Engineer: Here are the two chains.
Target sequence: MPITPYDQERISKLTDPSAFRYCSGEELRRFLAPRPDWRVADFGSGAGLFTTELAPVADTVFAVDVRRDLHTVYREHEIPANVTPVTADFANLPFPDNHLDGGVSIRTYHHGFESALDEIARVVRPGGRLVIVDWSATGAGERDGRDEEEYLNLATVQLHLLEAGFHIVEAQERRETFVVIGTLR
Starting binder sequence: MRRHDDSKKDRKKLRRLAKQFEEAARIFRRLVERMRSGDDPPDDQIQLAESLLRFVESILRKFRR

Structure prediction before any mutation:
Amino acid sequence: MPITPYDQERISKLTDPSAFRYCSGEELRRFLAPRPDWRVADFGSGAGLFTTELAPVADTVFAVDVRRDLHTVYREHEIPANVTPVTADFANLPFPDNHLDGGVSIRTYHHGFESALDEIARVVRPGGRLVIVDWSATGAGERDGRDEEEYLNLATVQLHLLEAGFHIVEAQERRETFVVIGTLR
Amino acid sequence: MRRHDDSKKDRKKLRRLAKQFEEAARIFRRLVERMRSGDDPPDDQIQLAESLLRFVESILRKFRR
Repeated sequence: MPITPYDQERISKLTDPSAFRYCSGEELRRFLAPRPDWRVADFGSGAGLFTTELAPVADTVFAVDVRRDLHTVYREHEIPANVTPVTADFANLPFPDNHLDGGVSIRTYHHGFESALDEIARVVRPGGRLVIVDWSATGAGERDGRDEEEYLNLATVQLHLLEAGFHIVEAQERRETFVVIGTLR
Repeated sequence: MRRHDDSKKDRKKLRRLAKQFEEAARIFRRLVERMRSGDDPPDDQIQLAESLLRFVESILRKFRR
């Protein structure tokens, strides 16, 4: 049995379109601002909710997740032709140096994405764009029963990006989340 | 009110805030080091400083009753 009842509950949350309340597809496309010829990655793609939002605006979208079973879930809902699922640990990505023009991390950074920033910087080209959206420890919104470890300090994430070689285009505090947009030096 | 439970809650609150201040101090130290090295454009440094200010303000807000 590849999917357990516990896994099904987590998968249901990953496919829940209410996630767009915290970052809509339109906002994501505006934050990443991809050109039609870009190769981009959705780091921590899950069941592909945000991957699908990027597909119309990029040449190729890599749906990167360590869990192969989430790619299976995504395929059951028909994936766009220009999406390539990639089963990988962020610390060891199967891309050449400078292969990607950009990437996004949506509600994935709090799952230890920090430790992978050097590998992300390797696979993203100089001038490439990284968008991070995640739960904010400093936001005005209510903390709706999530573990304290899931909330991140915007300043900490900015520092991590700077130390990994990114410039900060924008760092924005929102009610429940923050947005950081970086370009690799 | 001088109940034992209230005193324990105050101590836990202060320990939590102290951890947050330690994190703010770590970020501030790293900001200063990066300023000295000259590796970052001024805008990156200002944005980080602004985010750190908001973090410190949030710490203090949670401390108030």
What is the target, and where does the binder sit?

Analyst: The target is UbiE from Halobacteria, a methyltransferase of ubiquinone and menaquinone biosynthesis. The binder is a 65-residue minibinder with two helices joined by a loop, and both helices face the target. Every structure and effect we discuss is computed, scored at the interface of a predicted complex, and no experiment has confirmed any of it.

The site mixes a greasy helix face (L154, A155, L159, L162), an exposed strand (H167 to A171) and polar or charged neighbours such as T156, Q158, E163 and R185. On binder helix 1, E23 hydrogen-bonds T156, I27 packs on A155, T156 and L159, R30 pairs with E163, and R34 reaches the backbone of L162. The loop sits near R185 and H167. On helix 2, D44 and Q47 meet the strand, L48 and S51 lie over A155, and F55 and S58 pack on T138.

Engineer: The first mutant combines E23L, R34Y and R54S. E23 and R34 are on helix 1, and R54 on helix 2 only grazes the target. What happens?

Analyst: This mutant is predicted to weaken binding severely, so the starting design remains the current lead. E23 gives up its hydrogen bond to T156, and R34 its bond to the L162 backbone. The model no longer places the binder reliably, so no new contacts can be read. Losing two polar anchors together may be the cause, but the three mutations can't be separated.

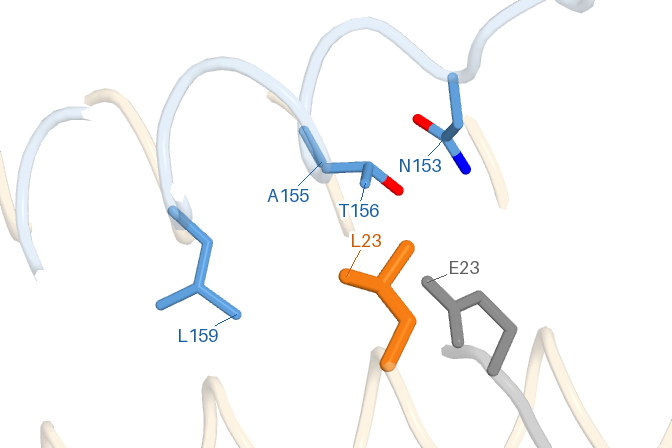
Close-up of E23L, with the old side chain gray, the new one orange, and target residues N153, A155, T156 and L159 blue. The close-ups each come from a single predicted structure, whose polar contacts are dashed; the text counts only contacts that most of the models share.

Engineer: Next come R16H on helix 1 and L52V on helix 2.

Analyst: Predicted binding is essentially unchanged, and the current lead stays. Residue 16 has no steady contact with the target before or after. At 52, leucine and valine both just brush A155. Valine is smaller but equally nonpolar, which probably explains why so little shifts.

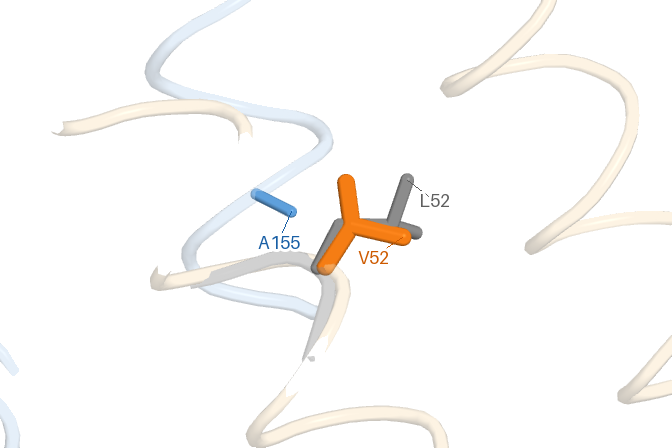
Close-up of L52V, with target residue A155.

Engineer: Now F21A, on helix 1 away from the target, with S58H, near the end of helix 2 beside T138.

Analyst: Together they are predicted to strengthen binding, and both are carried forward. S58 only packs on T138. H58 keeps that packing and adds a hydrogen bond to the backbone of A137, a bond K62 made before and now loses. Histidine's larger, polar ring plausibly suits this loop. Still, residue 21 changes too, without touching the target in either form, so S58H can't take sole credit.

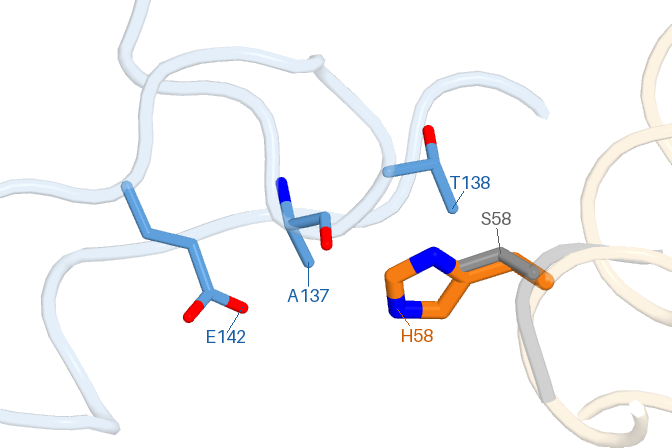
Close-up of S58H, with target residues A137, T138 and E142.

Engineer: The next mutant has R16L on helix 1 and L48R in the middle of helix 2, where L48 packs on A155.

Analyst: It is predicted to weaken binding drastically, so the current lead holds. The binder's placement becomes unreliable. A likely reason is that arginine brings charge to a spot where leucine rested on a small nonpolar residue. R16 has only a marginal contact with E148 to lose, but its change to leucine isn't tested alone.

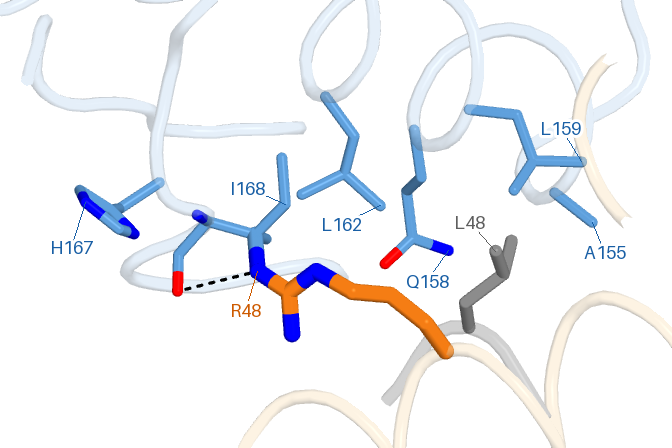
Close-up of L48R, with target residues A155, Q158, L159, L162, H167 and I168.

Engineer: What about D44Y, at the start of helix 2, together with H58W?

Analyst: This pair is predicted to weaken binding, and neither mutation is kept. D44 hydrogen-bonds both H167 and the backbone of I168. Y44 keeps the bond to H167 and packs on L162, H167 and I168, but loses the one to the I168 backbone. W58 still bonds the A137 backbone and packs a little more widely than H58. The missing backbone bond at 44 may be what costs, though the pair leaves that open.

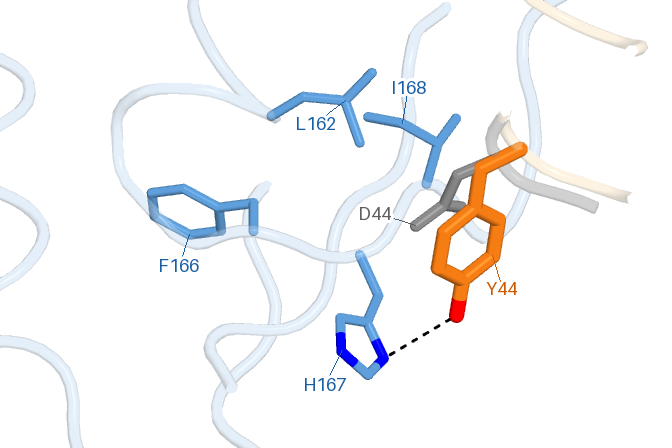
Close-up of D44Y, with target residues L162, F166, H167 and I168.

Engineer: Then Q47F, facing the strand from helix 2, and F55N, further along that helix by T138 and N153.

Analyst: The mutant is predicted to weaken binding, so the current lead is unchanged. F47 swaps the side-chain hydrogen bond to the I168 backbone for broad packing along I168, V169, E170 and A171. N55 gains a hydrogen bond to N153 but drops the aromatic packing on T138. That lost packing could outweigh the new bond, but the contacts don't settle which mutation does the harm.

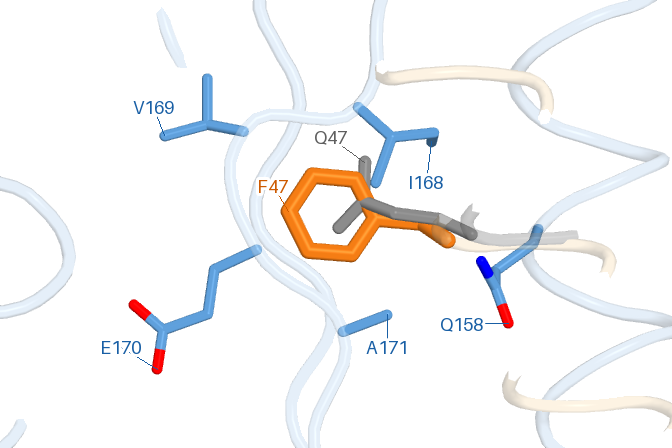
Close-up of Q47F, with target residues Q158, I168, V169, E170 and A171.

Engineer: The next mutant returns to the same stretch with D44S and Q47L.

Analyst: Here the pair is predicted to strengthen binding, and both mutations join the current lead. S44 gives up the contacts with L162 and H167 but keeps the hydrogen bond to the I168 backbone. L47 trades its side-chain hydrogen bond for packing on I168 and E170, while residue 47's own backbone still bonds Q158. One reading is that a small polar residue at 44 and a greasy one at 47 suit this strand, but the two aren't tested apart.

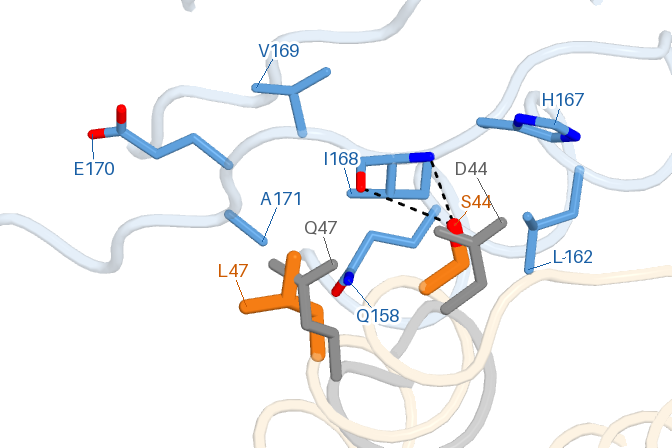
Close-up of Q47L and D44S, with target residues Q158, L162, H167, I168, V169, E170 and A171.

Engineer: Now R34Q, near the end of helix 1, with L48R on helix 2.

Analyst: It is predicted to weaken binding severely, and the current lead stays. R34 packs on L162 and bonds its backbone, while L48 packs on A155 and Q158. With both replaced, the model finds no trustworthy arrangement. Glutamine is shorter and uncharged, and R48 again puts charge against a largely nonpolar patch. Either could be responsible.

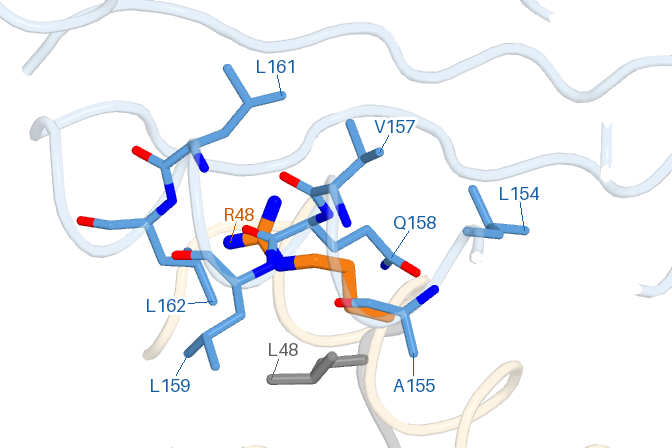
Close-up of L48R, with the mutant laid onto the earlier design's pose and target residues L154, A155, V157, Q158, L159, L161 and L162.

Engineer: R16N on helix 1 comes with L47K on the strand-facing side of helix 2.

Analyst: Predicted binding barely moves, so the current lead is kept. K47 still packs on I168 and E170, adds V169, and its backbone keeps the bond to Q158. Lysine's long carbon chain can probably cover the strand much as leucine does. N16, like R16 in this lead, makes no steady contact.

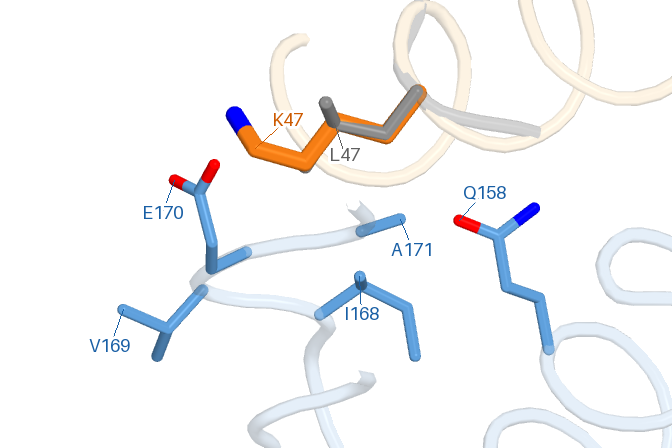
Close-up of L47K, with target residues Q158, I168, V169, E170 and A171.

Engineer: Next are I27T, mid-helix 1 over A155 and T156, and R34L.

Analyst: This mutant is predicted to weaken binding drastically, and it is set aside. T27 looks reasonable on paper, packing on A155 and L159 and hydrogen-bonding T156. L34 packs on L159 and L162 but can't replace arginine's hydrogen bond to the L162 backbone. That loss is a plausible cause, although threonine is also less greasy than isoleucine and may contribute.

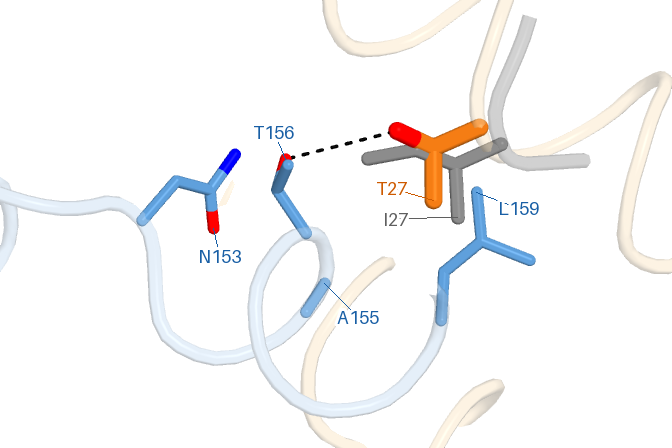
Close-up of I27T, with target residues N153, A155, T156 and L159.

Engineer: What do R26Y, at the edge of the helix 1 contact, and L48H do?

Analyst: They are predicted to weaken binding severely, so the current lead remains. No dependable pose emerges. R26 only skims T156 and L159, whereas L48 packs on A155 and Q158. Histidine is more polar than leucine, so it probably fits that nonpolar contact poorly, but R26Y can't be cleared.

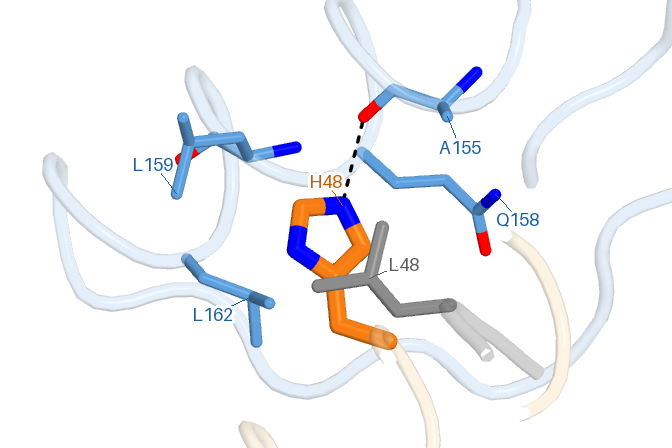
Close-up of L48H, with target residues A155, Q158, L159 and L162.

Engineer: The next mutant changes three helix 1 residues: S7T, A18R and I27V. The first two sit away from the target.

Analyst: The trio is predicted to strengthen binding, and all three are carried forward. V27 stays nonpolar and packs on A155, T156 and L159. Around it, R16 now meets E148, E23 touches N153 and R34 adds E163. A slimmer greasy side chain may settle better here, but the contacts don't show how much S7T or A18R contributes.

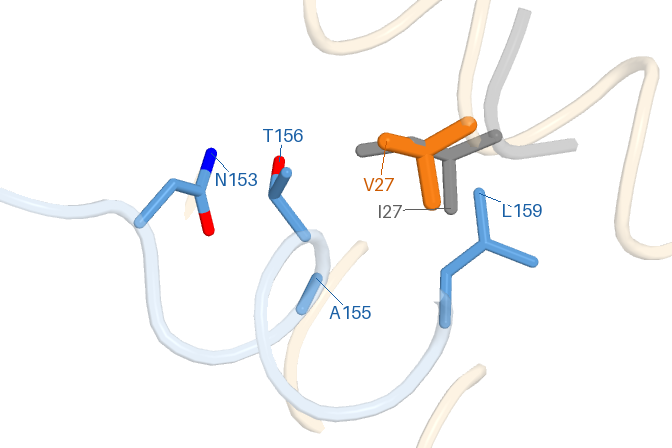
Close-up of I27V, with target residues N153, A155, T156 and L159.

Engineer: Then P41W in the loop by H167, with S51M and F55Q on helix 2.

Analyst: Predicted binding weakens greatly, and the current lead stands. The binder adopts a different pose. W41 spreads over L162, G165, F166, H167 and R185, but M51 loses S51's packing on L154 and A155 and its hydrogen bond to Q158. Q55 merely grazes A155, no longer packing on T138 and N153. Tryptophan's bulk may help push the binder out of place, but three mutations share the blame.

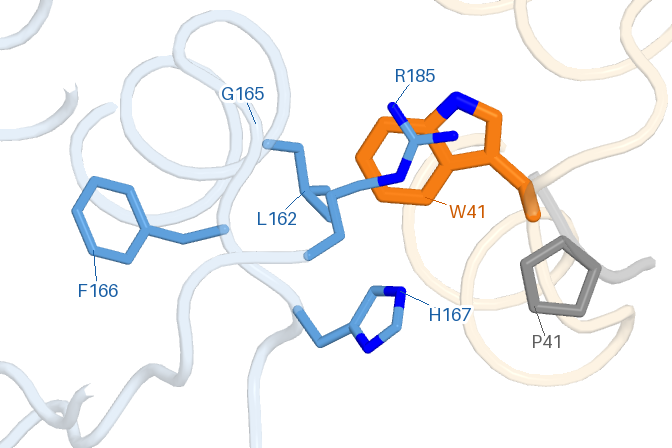
Close-up of P41W, with the old binder laid onto the new pose and target residues L162, G165, F166, H167 and R185.

Engineer: Now three charge changes: R16E and R26H on helix 1, and D39K in the loop.

Analyst: They are predicted to leave binding about where it was, so the current lead isn't replaced. R16 pairs with E142 and packs on E148, while E16 sits near E148 with like charge. K39 loses the backbone hydrogen bond to R185 and only grazes H167 and R185. H26 just touches L159. These losses look costly, yet the prediction hardly responds, perhaps because such charged contacts are weak at this edge.

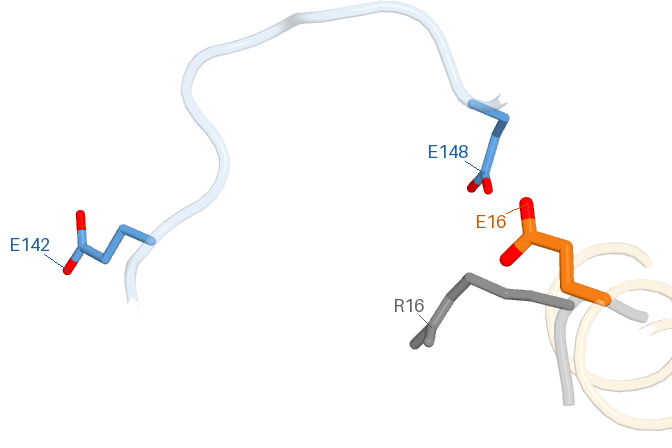
Close-up of R16E, with target residues E142 and E148.

Engineer: R30K on helix 1 comes next, with D40K in the loop and L52M on helix 2.

Analyst: This mutant is predicted to weaken binding severely, and the current lead holds. R30 packs on L159 and pairs with E163, D40 packs on L162, and L52 packs on A155. After the changes the model can't position the binder with confidence. Lysine keeps the positive charge at 30, so charge alone doesn't explain the result, and the culprit stays unknown.

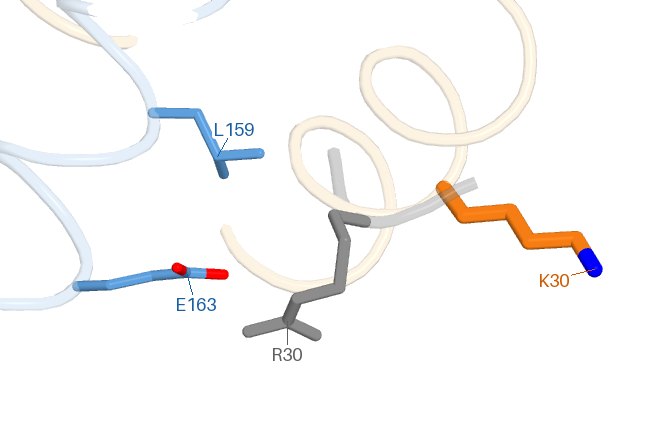
Close-up of R30K, with the mutant laid onto the earlier design's pose and target residues L159 and E163.

Engineer: What about R34E on helix 1, P41H in the loop and H58N on helix 2?

Analyst: Binding is predicted to weaken drastically, so none is kept. E34 forms a salt bridge with R185 but loses arginine's packing on L162 and E163 and its bond to the L162 backbone. H41 still packs on H167, and N58 still packs on T138. Reversing the charge at 34 is the likeliest problem, since negative glutamate would be unwelcome near E163.

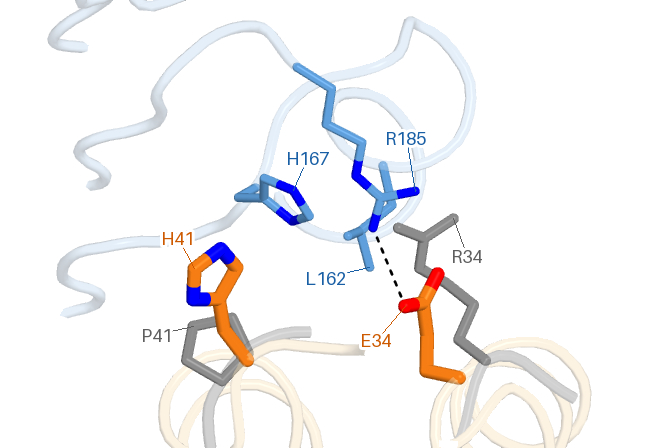
Close-up of R34E and P41H, with the old binder laid onto the new pose and target residues L162, H167 and R185.

Engineer: And M1P at the very start of the chain, with K19R on helix 1?

Analyst: The two are predicted to make no real difference, and the current lead stays as it is. Residue 1 touches nothing in either form. R19 gains a salt bridge with E148 that K19 lacked, but the charge was already positive, and one more surface pairing seems to add little.

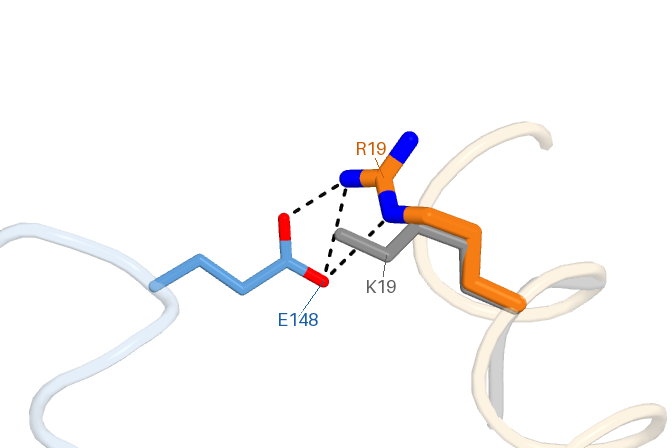
Close-up of K19R, with target residue E148.

Engineer: Which design comes out on top overall?

Analyst: The mutant that added S7T, A18R and I27V. It also carries F21A, S58H, D44S and Q47L, and it is predicted to bind far more strongly than the starting design.
Final binder sequence: MRRHDDTKKDRKKLRRLRKQAEEAARVFRRLVERMRSGDDPPDSQILLAESLLRFVEHILRKFRR

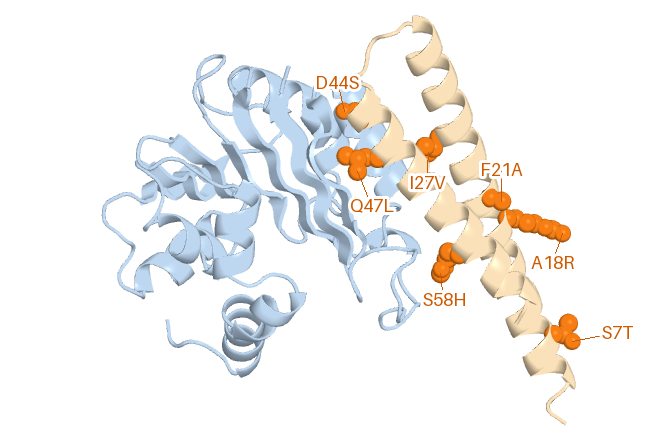
The whole final complex, with the target pale blue, the binder pale orange, and side chains that differ from the start shown as orange spheres.

Engineer: So what does this target want from a binder?

Analyst: The predictions favor arginine at 34 above all. It packs on L162 and bonds that residue's backbone, and tyrosine, glutamine, leucine and glutamate there all appear in severely weakened mutants. Each had companions, but the pattern is consistent.

Keep 48 greasy against A155, Q158 and L159. Arginine and histidine there always accompany a collapse, though never alone. At 27, a nonpolar residue is favored, with valine part of a gain and threonine part of a loss.

Along the strand, a small polar serine at 44 preserves the bond to the I168 backbone. Position 47 wants reach along the strand, and leucine or lysine serves about equally. The phenylalanine result there is clouded by F55N.

Phenylalanine at 55 and serine at 51 are worth keeping, since mutants that lose them are predicted to do worse. Histidine at 58 belongs to a gain, but its separate value is unproven. E23 and R30 also make polar contacts worth preserving, on thinner evidence.

Avoid placing charge on the greasy helix face, and don't count contacts as proof: bulky W41 touches more of the target in a mutant predicted to be much weaker. The edge is more forgiving, as changes at 16, 19 and 39 can leave predicted binding almost untouched.